The binder, a nanobody, covered a helical patch on an HxlR-family transcriptional regulator from Terriglobus roseus, where aliphatic and aromatic side chains lie among a few polar ones. Every structure and every effect on binding described here came from computation, not experiment.

Target: MPVDRKRFSSCPIERTLAVLSGRWKAVVVLNLFSGSKRYSDLLRHATGVTERVLTQVLRELEEDGVVQKTDGFWRLTELGFNLIAAMNGLLAWGVQHANALPER

Starting binder: QVQLVESGGGLVQTGGSLRLSCAASGRTLSDYTVGWFRQAPGKEREFVSSILVPRGRTFYANSVKGRFTISRDNAKNTVYLQMNSLKAEDTAVYYCAALDAKIPFWRLEEFYEYWGQGTQVTVSS

In silico complex, binder last:
């Protein structure tokens, strides 16, 4: 059954979470930070991802305007870079408040 | 191996300006994100600004946006922090640091590999 990935909520936080939904979305976006990569490079660097999952992740990120494919290479768009900047803020928040968020 | 030396710190009045320099030796900064961090007495070190490669994207802590400007001079292998409209709360030791350009965590000090010794900035009223 196809999932309607392009239906965004009017709530900005829900729209943001939809863009990064799933296990591998953030991994792929962060991997492309260092430069454009071929599909085979992404598959090699994302240890444990299957081809089916990686293909779907890339398609969804492209549909959301986060990545684009040019001449066989996947790369971040400007939106994709801005997303990594936002992720930096969330990571910094998590580190700063780790004592308030105990691991189980 | 990259060696970083900060300069340009000092005493300045509120509303004044200073320009900090971070000069690198050993390797070119063209492969490194350069960040500025600061530590006030009794506080944890905090992110101030960074400049990335290859496009030279810049990022700022909210507390300094609009007042501070980070820039890079590749010919001099040096990164600058222009600090305008200085406030008492900007008083701190300022550190420059270098992060492998491939690492996407420029706000997180634990990922920065090389650090300068720091330069004191004191803002008085």
């Amino acid at each position: 059954m196809p999932v309607d990935r392009k239906r965004f909520s009017s709530c900005p936080i829900e729209r943001t979470l939809a863009v990064l939904s799933g296990r591998w979305k953030a991994v792929v976006v962060l991997n492309l930070f260092s430069g454009s990569k071929r599909y085979s490079d992404l598959l090699r660097h994302a240890t444990g991802v299957t081809e089916r999952v990686l293909t779907q992740v890339l398609r969804e990120l492209e549909e959301d305007g986060v990545v684009q494919k040019t001449d066989g290479f996947w790369r971040l768009t400007e939106l994709g870079f801005n997303l990594i900047a936002a992720m930096n803020g969330l990571l910094a928040w998590g580190v700063q408040h780790a004592n308030a968020l105990p691991e189980r | 191996q990259v060696q970083l030396v900060e300069s340009g710190g000092g005493l300045v009045q509120t509303g004044g300006s200073l320009r900090l320099s971070c000069a690198a030796s050993g390797r070119t900064l063209s492969d490194y994100t350069v960040g500025w961090f600061r530590q006030a007495p009794g506080k944890e070190r905090e992110f101030v600004s960074s400049i990335l490669v290859p496009r030279g994207r810049t990022f700022y802590a909210n507390s300094v946006k609009g007042r501070f400007t980070i820039s890079r001079d590749n010919a001099k292998n040096t990164v600058y922090l222009q600090m305008n409209s200085l406030k008492a709360e900007d008083t701190a030791v300022y550190y420059c640091a270098a992060l492998d350009a491939k690492i996407p965590f420029w706000r997180l000090e634990e990922f920065y590999e090389y650090w300068g010794q720091g330069t004191q900035v004191t803002v008085s009223s």

Numbering is sequential along each chain and follows no antibody scheme. At the start, the binder's CDR2 loop lay against target F33, E78, F81 and A85, while CDR3 stretched from target L30, F33 and S34 across I84, A85 and N88 to L91 and A92. All swaps were in the binder, and each variant was built on and compared with the best design so far, called the reference.

## Variant 1: I103N + R107M

In CDR3, I103 grazed target F33, while R107 lay against target N88 and hydrogen-bonded to it through the backbone. Once I103N + R107M was made, the predicted interaction was strengthened, and this became the reference. The contacts were unchanged. Methionine may suit a site with no acidic partner for arginine, but neither swap was tested alone.

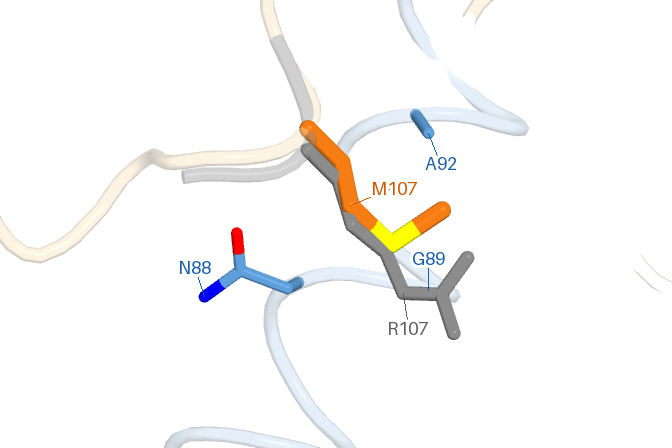
R107M near target N88, G89 and A92, with the old side chain gray, the new one orange and target residues blue. Only one of the repeated predictions is pictured each time, with dashes for its possible hydrogen bonds; a bond that most other predictions lack is treated as absent in the text.

## Variant 2: F59L

F59, in CDR2, rested on target F81 and A85. Judged against the reference, the F59L variant's predicted hold was neither firmer nor looser, and the swap was not kept. Leucine made no lasting contact, suggesting that the ring's packing was dispensable in this design.

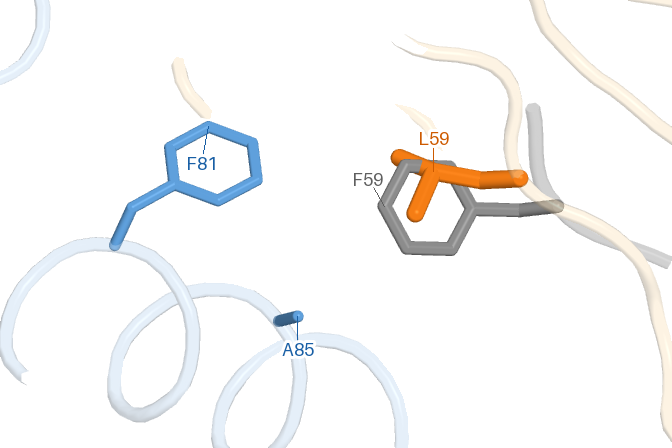
F59L beside target F81 and A85.

## Variant 3: L108V

L108, in CDR3, touched target L91 and A92. The computed effect of L108V on binding was neutral, so the reference stood. Valine reached both residues, so a shorter nonpolar side chain apparently sufficed.

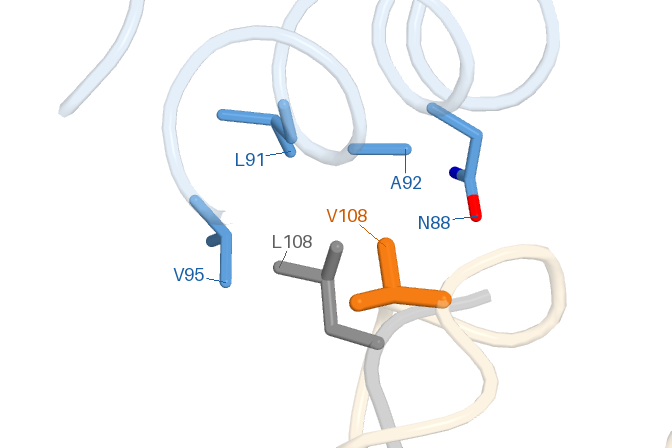
L108V with target N88, L91, A92 and V95.

## Variant 4: L52I + R57K + F105Y + M107L

In CDR2, L52 touched target F33 and F81, and R57 lay on F81 while forming a salt bridge with target E78. In CDR3, F105 covered target L30 and L91, and M107 met target N88. In the model, the four swaps rendered the binder less sticky, and they were dropped.

K57 kept arginine's contacts, L107 added target A85, and binder R55 gained target F81. However, I52 lost F81 and Y105 traded L30 for N88. Those lost nonpolar contacts may have outweighed the gains.

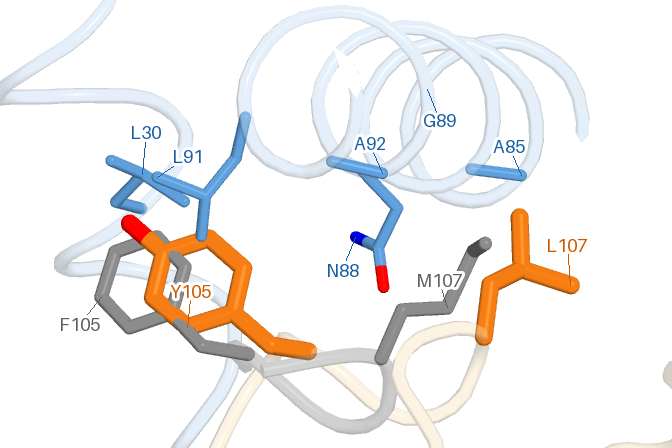
M107L and F105Y among target L30, A85, N88, L91 and A92.

## Variant 5: K102S

K102, in CDR3, leaned on target S34. Per the model, binding after K102S moved neither up nor down, and lysine stayed. Serine only brushed target F33 and S34, implying that lysine's length and charge contributed little.

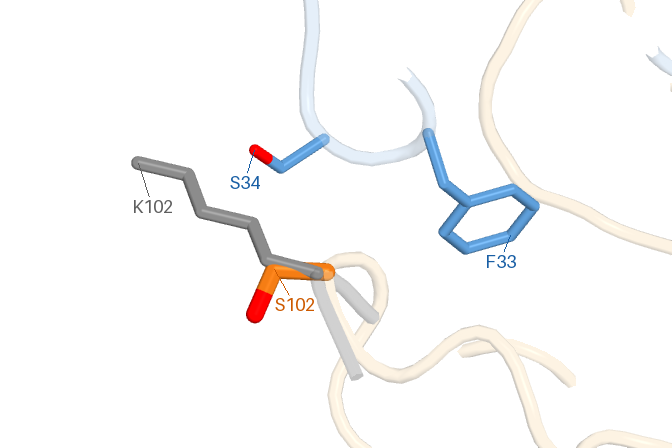
K102S beside target F33 and S34.

## Variant 6: W106F

W106 sat against target F33, I84, A85 and N88, with a backbone hydrogen bond to N88. W106F improved predicted binding and was carried forward. Phenylalanine gave up packing against N88 but kept the hydrogen bond and all three nonpolar partners. The smaller ring probably fitted this hydrophobic site more comfortably.

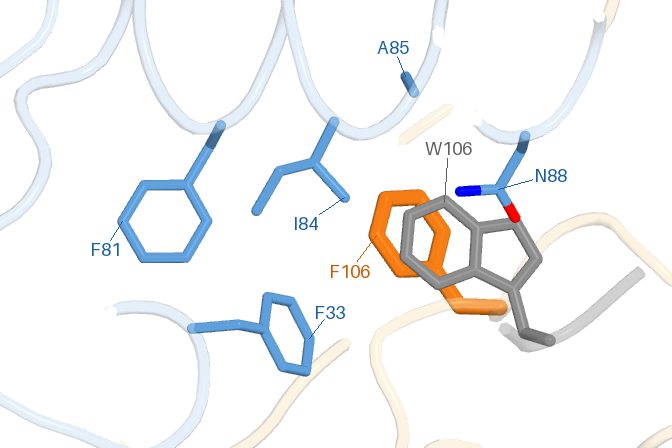
W106F among target F33, F81, I84, A85 and N88.

## Variant 7: A101F + F105V + F106W + M107K

A101 skimmed target F33, F105 covered target L30 and L91, F106 sat on F33, I84 and A85, and M107 touched target A85 and N88. Once these swaps were made, the predicted interaction was severely undermined, and the reference remained. No reliable binding arrangement emerged, so contacts could not explain the loss. Shrinking residue 105 while enlarging 101 and 106 may have spoiled the loop's fit.

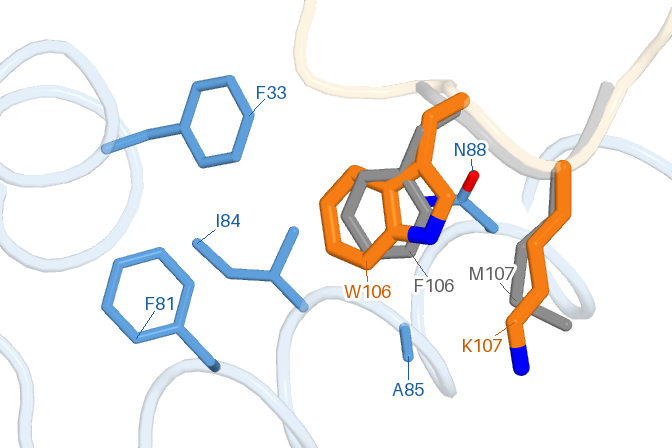
F106W and M107K with target F33, F81, I84, A85 and N88.

## Variant 8: N103V + P104F + F105D + F106I

N103 grazed target F33. P104 touched target L30 and F33 and made a backbone hydrogen bond to target N88, and F105 and F106 covered the neighboring nonpolar surface. Against the reference, this variant's predicted hold was far looser, and it was discarded. The model could not place it with confidence. Losing proline's rigidity, removing both original rings and putting a charge near leucines were all plausible costs.

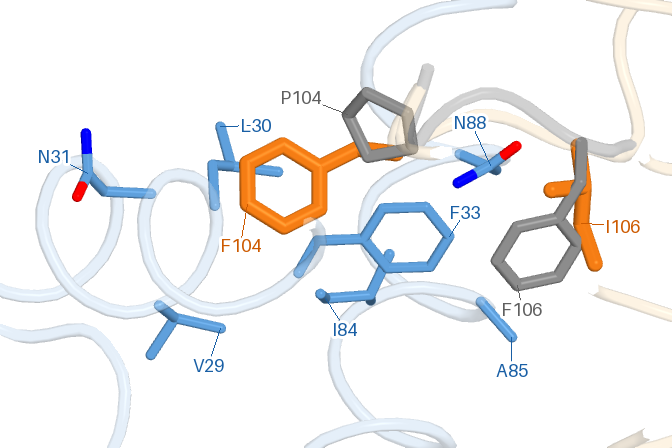
P104F and F106I, laid onto the earlier design's pose, near target L30, F33, I84, A85 and N88.

## Variant 9: F105Y + E110T

F105 spanned target L30 and L91, while E110, further along CDR3, just reached target V95. The predicted effect of F105Y + E110T was neutral, and neither was kept. Tyrosine retained only L91, and threonine had no stable partner. An aromatic ring at 105 thus seemed able to serve without touching L30, unless the second swap masked a cost.

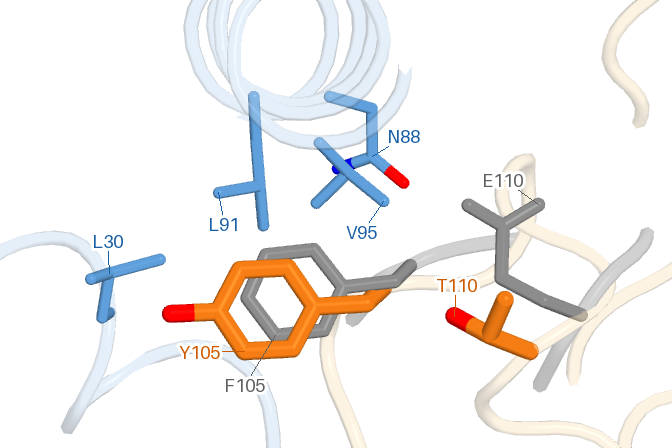
F105Y and E110T with target L30, N88, L91 and V95.

## Variant 10: R55T + F59M

R55 lay near the like charge of target R75, and F59 rested on target F81 and A85. R55T + F59M left the modelled binder less sticky and was set aside. T55 brushed target S34, M59 kept only F81, and packing on S34 passed from binder K102 to L52. Any relief of charge repulsion was apparently outweighed, though these small shifts did not reveal by what.

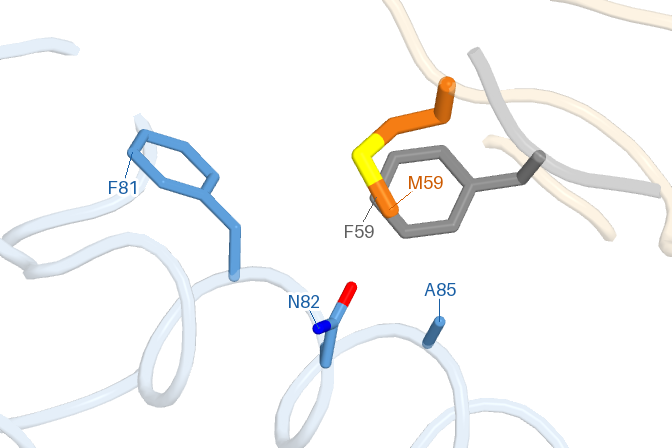
F59M beside target F81, N82 and A85.

## Variant 11: R57K + F111W

R57 paired with target E78 and lay on target F81, while F111, in CDR3, touched target L91. Per the model, binding after R57K + F111W moved downward, so the reference stood. Lysine preserved both contacts and binder R55 gained F81, but W111 lost L91. That loss was a plausible cause, although R57K, also present in variant 4, could have contributed.

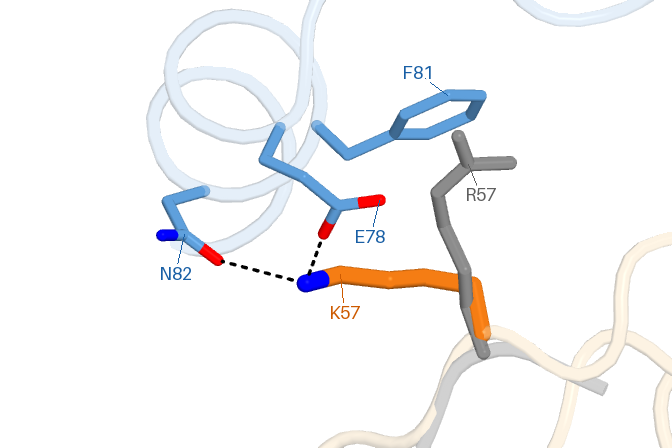
R57K with target E78, F81 and N82.

## Variant 12: F105L + F106Y

F105 covered target L30 and L91, and F106 sat on target F33, I84 and A85. F105L + F106Y greatly weakened predicted binding and was dropped. L105 merely skimmed target N88 and L91. Y106 touched F33 and N88 and kept its backbone hydrogen bond, but left I84 and A85. Binder F59 also lost target F81, and M107 lost A85. Leucine probably covered too little surface, and tyrosine's hydroxyl may have suited its nonpolar surroundings poorly.

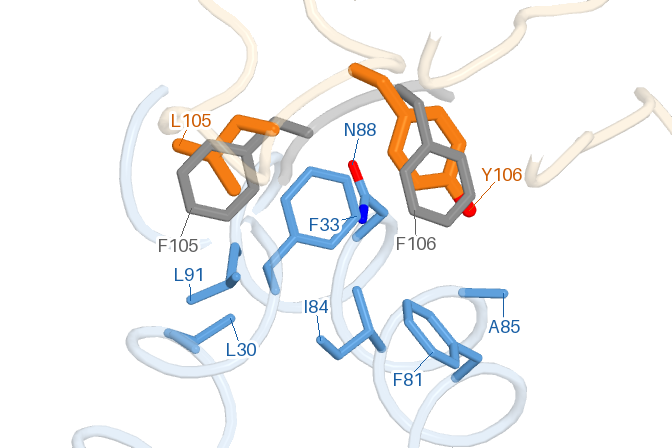
F106Y and F105L among target L30, F33, I84, A85, N88 and L91.

## Variant 13: P104V + F105L

P104 touched target L30 and F33, beside F105 on L30 and L91. Once P104V + F105L was made, the computed interaction was badly undermined, and the reference held. Valine reproduced proline's contacts, including the backbone bond to target N88, but L105 exchanged L30 for N88. Binder K102 lost target S34, and L108 lost target L91. The loop may have needed proline's constraint, the ring at 105, or both.

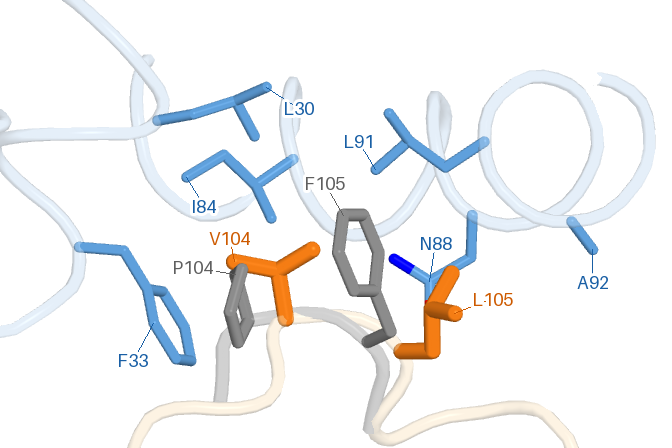
P104V and F105L with target L30, F33, N88 and L91.

## Variant 14: F59L + N103V

F59 rested on target F81 and A85, and N103 grazed target F33. Compared with the reference, the F59L + N103V variant's predicted hold was much looser, and it was not kept. L59 retained A85 and V103 still grazed F33, so contacts hardly explained the drop. The earlier neutrality of F59L cast suspicion on N103V, perhaps through loop shape, but that test preceded W106F.

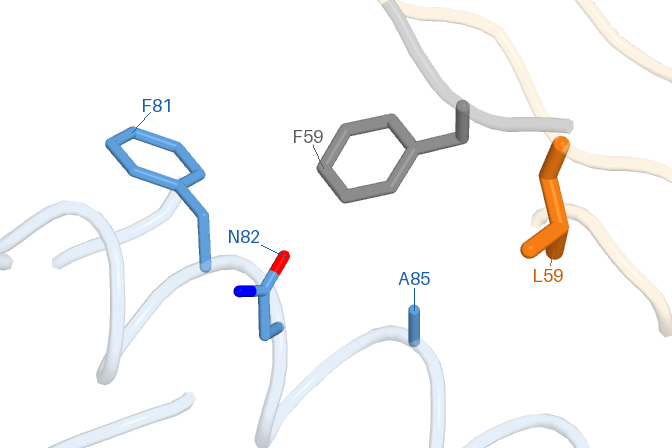
F59L near target F81, N82 and A85.

## Variant 15: G56D + N103I + F106W + M107R

G56, in CDR2, had no lasting target contact. The other swaps restored starting residues where N103 grazed target F33, F106 sat on F33, I84 and A85, and M107 touched A85 and N88. The computed effect on binding was a reduction, and the reference remained.

D56 found no partner and I103 still grazed F33. W106 added target F81 and N88, R107 traded A85 for A92, and binder R55 formed a salt bridge with target E78. The added contacts did not explain the result, which was consistent with undoing the earlier gains.

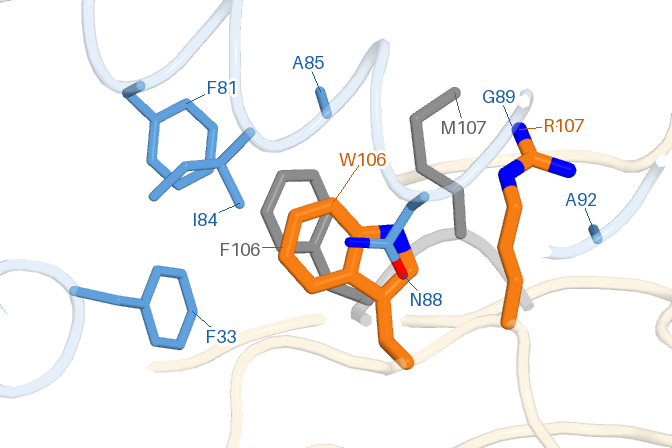
F106W and M107R among target F33, F81, I84, A85, N88 and A92.

## Variant 16: P54I + R55N + L99I + F105W

P54 in CDR2 and L99 in CDR3 had no stable target partners. R55 sat near target R75, and F105 covered target L30 and L91. In the model, these swaps made the binder stickier, and all four entered the reference.

W105 kept L30 and L91 and added target M87 and N88. I54 brushed target S34, N55 brushed target F81, and I99 still lacked a partner. Binder F59 gained target F33, while F106 traded target I84 for N88. Tryptophan's broader face and the removal of a repelling charge were both plausible contributors.

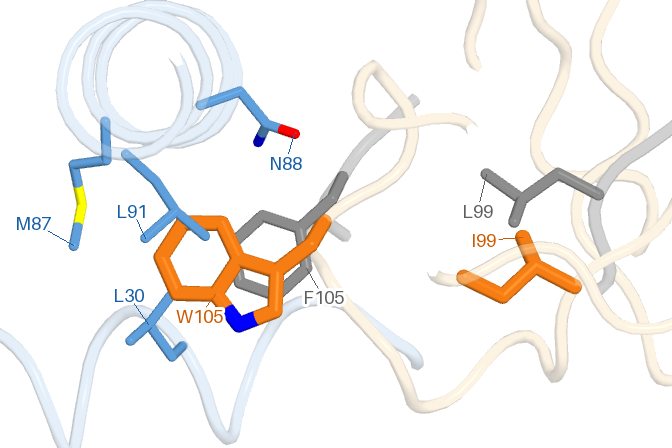
F105W and L99I, with target L30, M87, N88 and L91.

## Variant 17: V53G + L108V

V53, in CDR2, made no steady contact, while L108 now touched target N88, L91 and A92. Per the model, binding after V53G + L108V moved upward, and both were carried forward.

G53 had no partner either, and V108 let go of L91. Binder L52 gained target F81, E110 settled on target V95, F106 returned from N88 to I84, and F59 left F33. Since L108V had been neutral in an earlier reference, glycine may have helped by letting CDR2 resettle, though it was never tested alone.

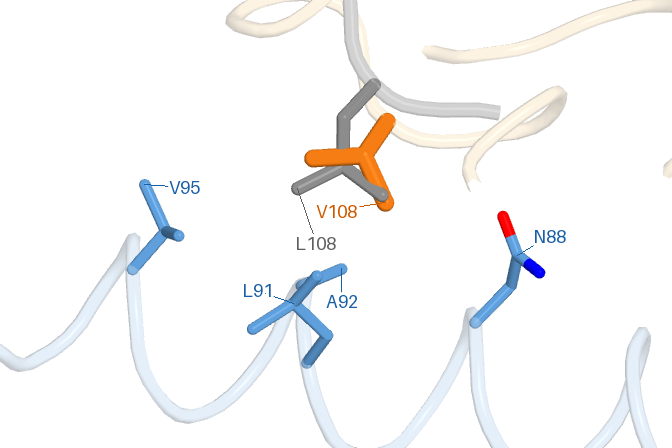
L108V beside target N88, L91, A92 and V95.

## Variant 18: W105N

W105 spanned target L30, M87, N88 and L91. W105N weakened predicted binding, so tryptophan stayed. Asparagine reached only L91, and was probably too small and polar to cover this mostly hydrophobic patch.

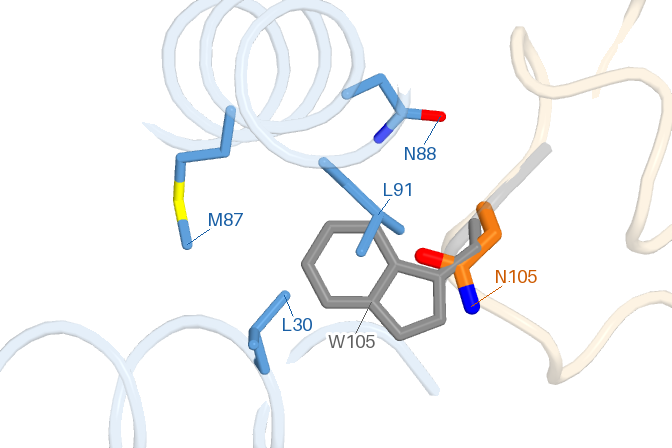
W105N with target L30, M87, N88 and L91.

## Variant 19: N55F + F59M + K102L + F106S

N55 brushed target F81, F59 touched target A85, K102 leaned on target S34, and F106 sat on target F33, I84 and A85. Once these swaps were made, the predicted interaction was sharply undermined, and none was kept. No trustworthy placement was found. Stripping the ring from 106 seemed the likeliest cause, but the other swaps could not be cleared.

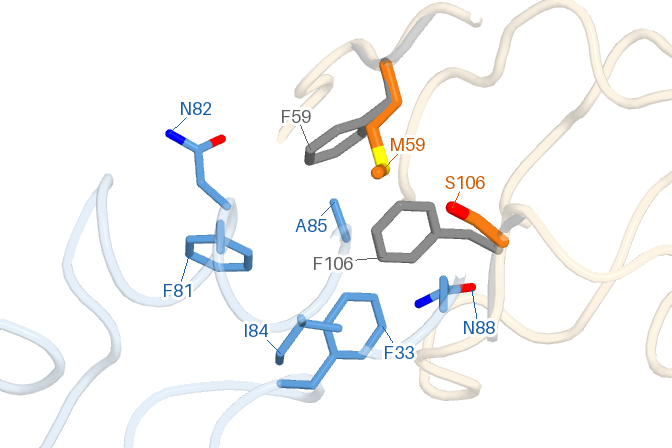
F106S and F59M, laid onto the earlier design's pose, near target F33, F81, I84, A85 and N88.

## What the target wanted

The best design was variant 17, whose interface was confidently modelled and whose predicted binding far exceeded the start's. It carried V53G + P54I + R55N + L99I + I103N + F105W + W106F + R107M + L108V.

Final binder: QVQLVESGGGLVQTGGSLRLSCAASGRTLSDYTVGWFRQAPGKEREFVSSILGINGRTFYANSVKGRFTISRDNAKNTVYLQMNSLKAEDTAVYYCAAIDAKNPWFMVEEFYEYWGQGTQVTVSS

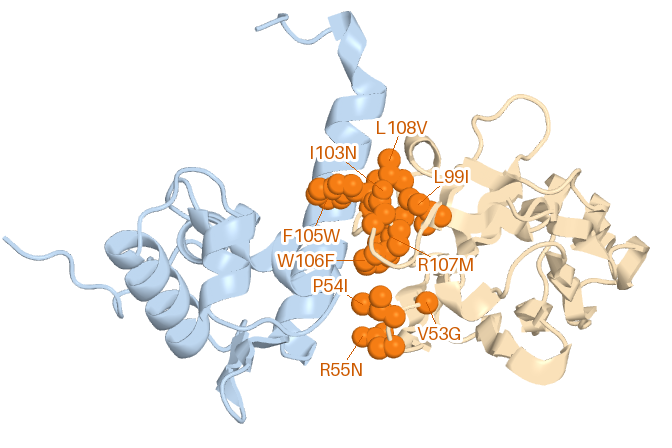
The final complex, with the target pale blue, the binder pale orange and side chains that differ from the start as orange spheres.

The predictions favored a CDR3 core of P104 against target L30 and F33, a broad tryptophan at 105 across L30, M87, N88 and L91, and a compact phenylalanine at 106 on F33, I84 and A85. Single swaps supported both rings. Binder residues 104, 106 and 107 made backbone hydrogen bonds to target N88.

Around that core, the best model had nonpolar M107 on target A85, V108 on A92 and F111 on L91. In CDR2, L52 and I54 covered target F33 and F81, R57 paired with target E78, and a neutral residue sat at 55. Support for these choices, and for G53 and N103, was less direct. Binder positions 59, 102 and 108 each tolerated a smaller side chain.

The predictions argued against nonaromatic residues at 105 and, through combined swaps only, against replacing P104, putting tyrosine or a nonaromatic residue at 106, and introducing V103 or K57.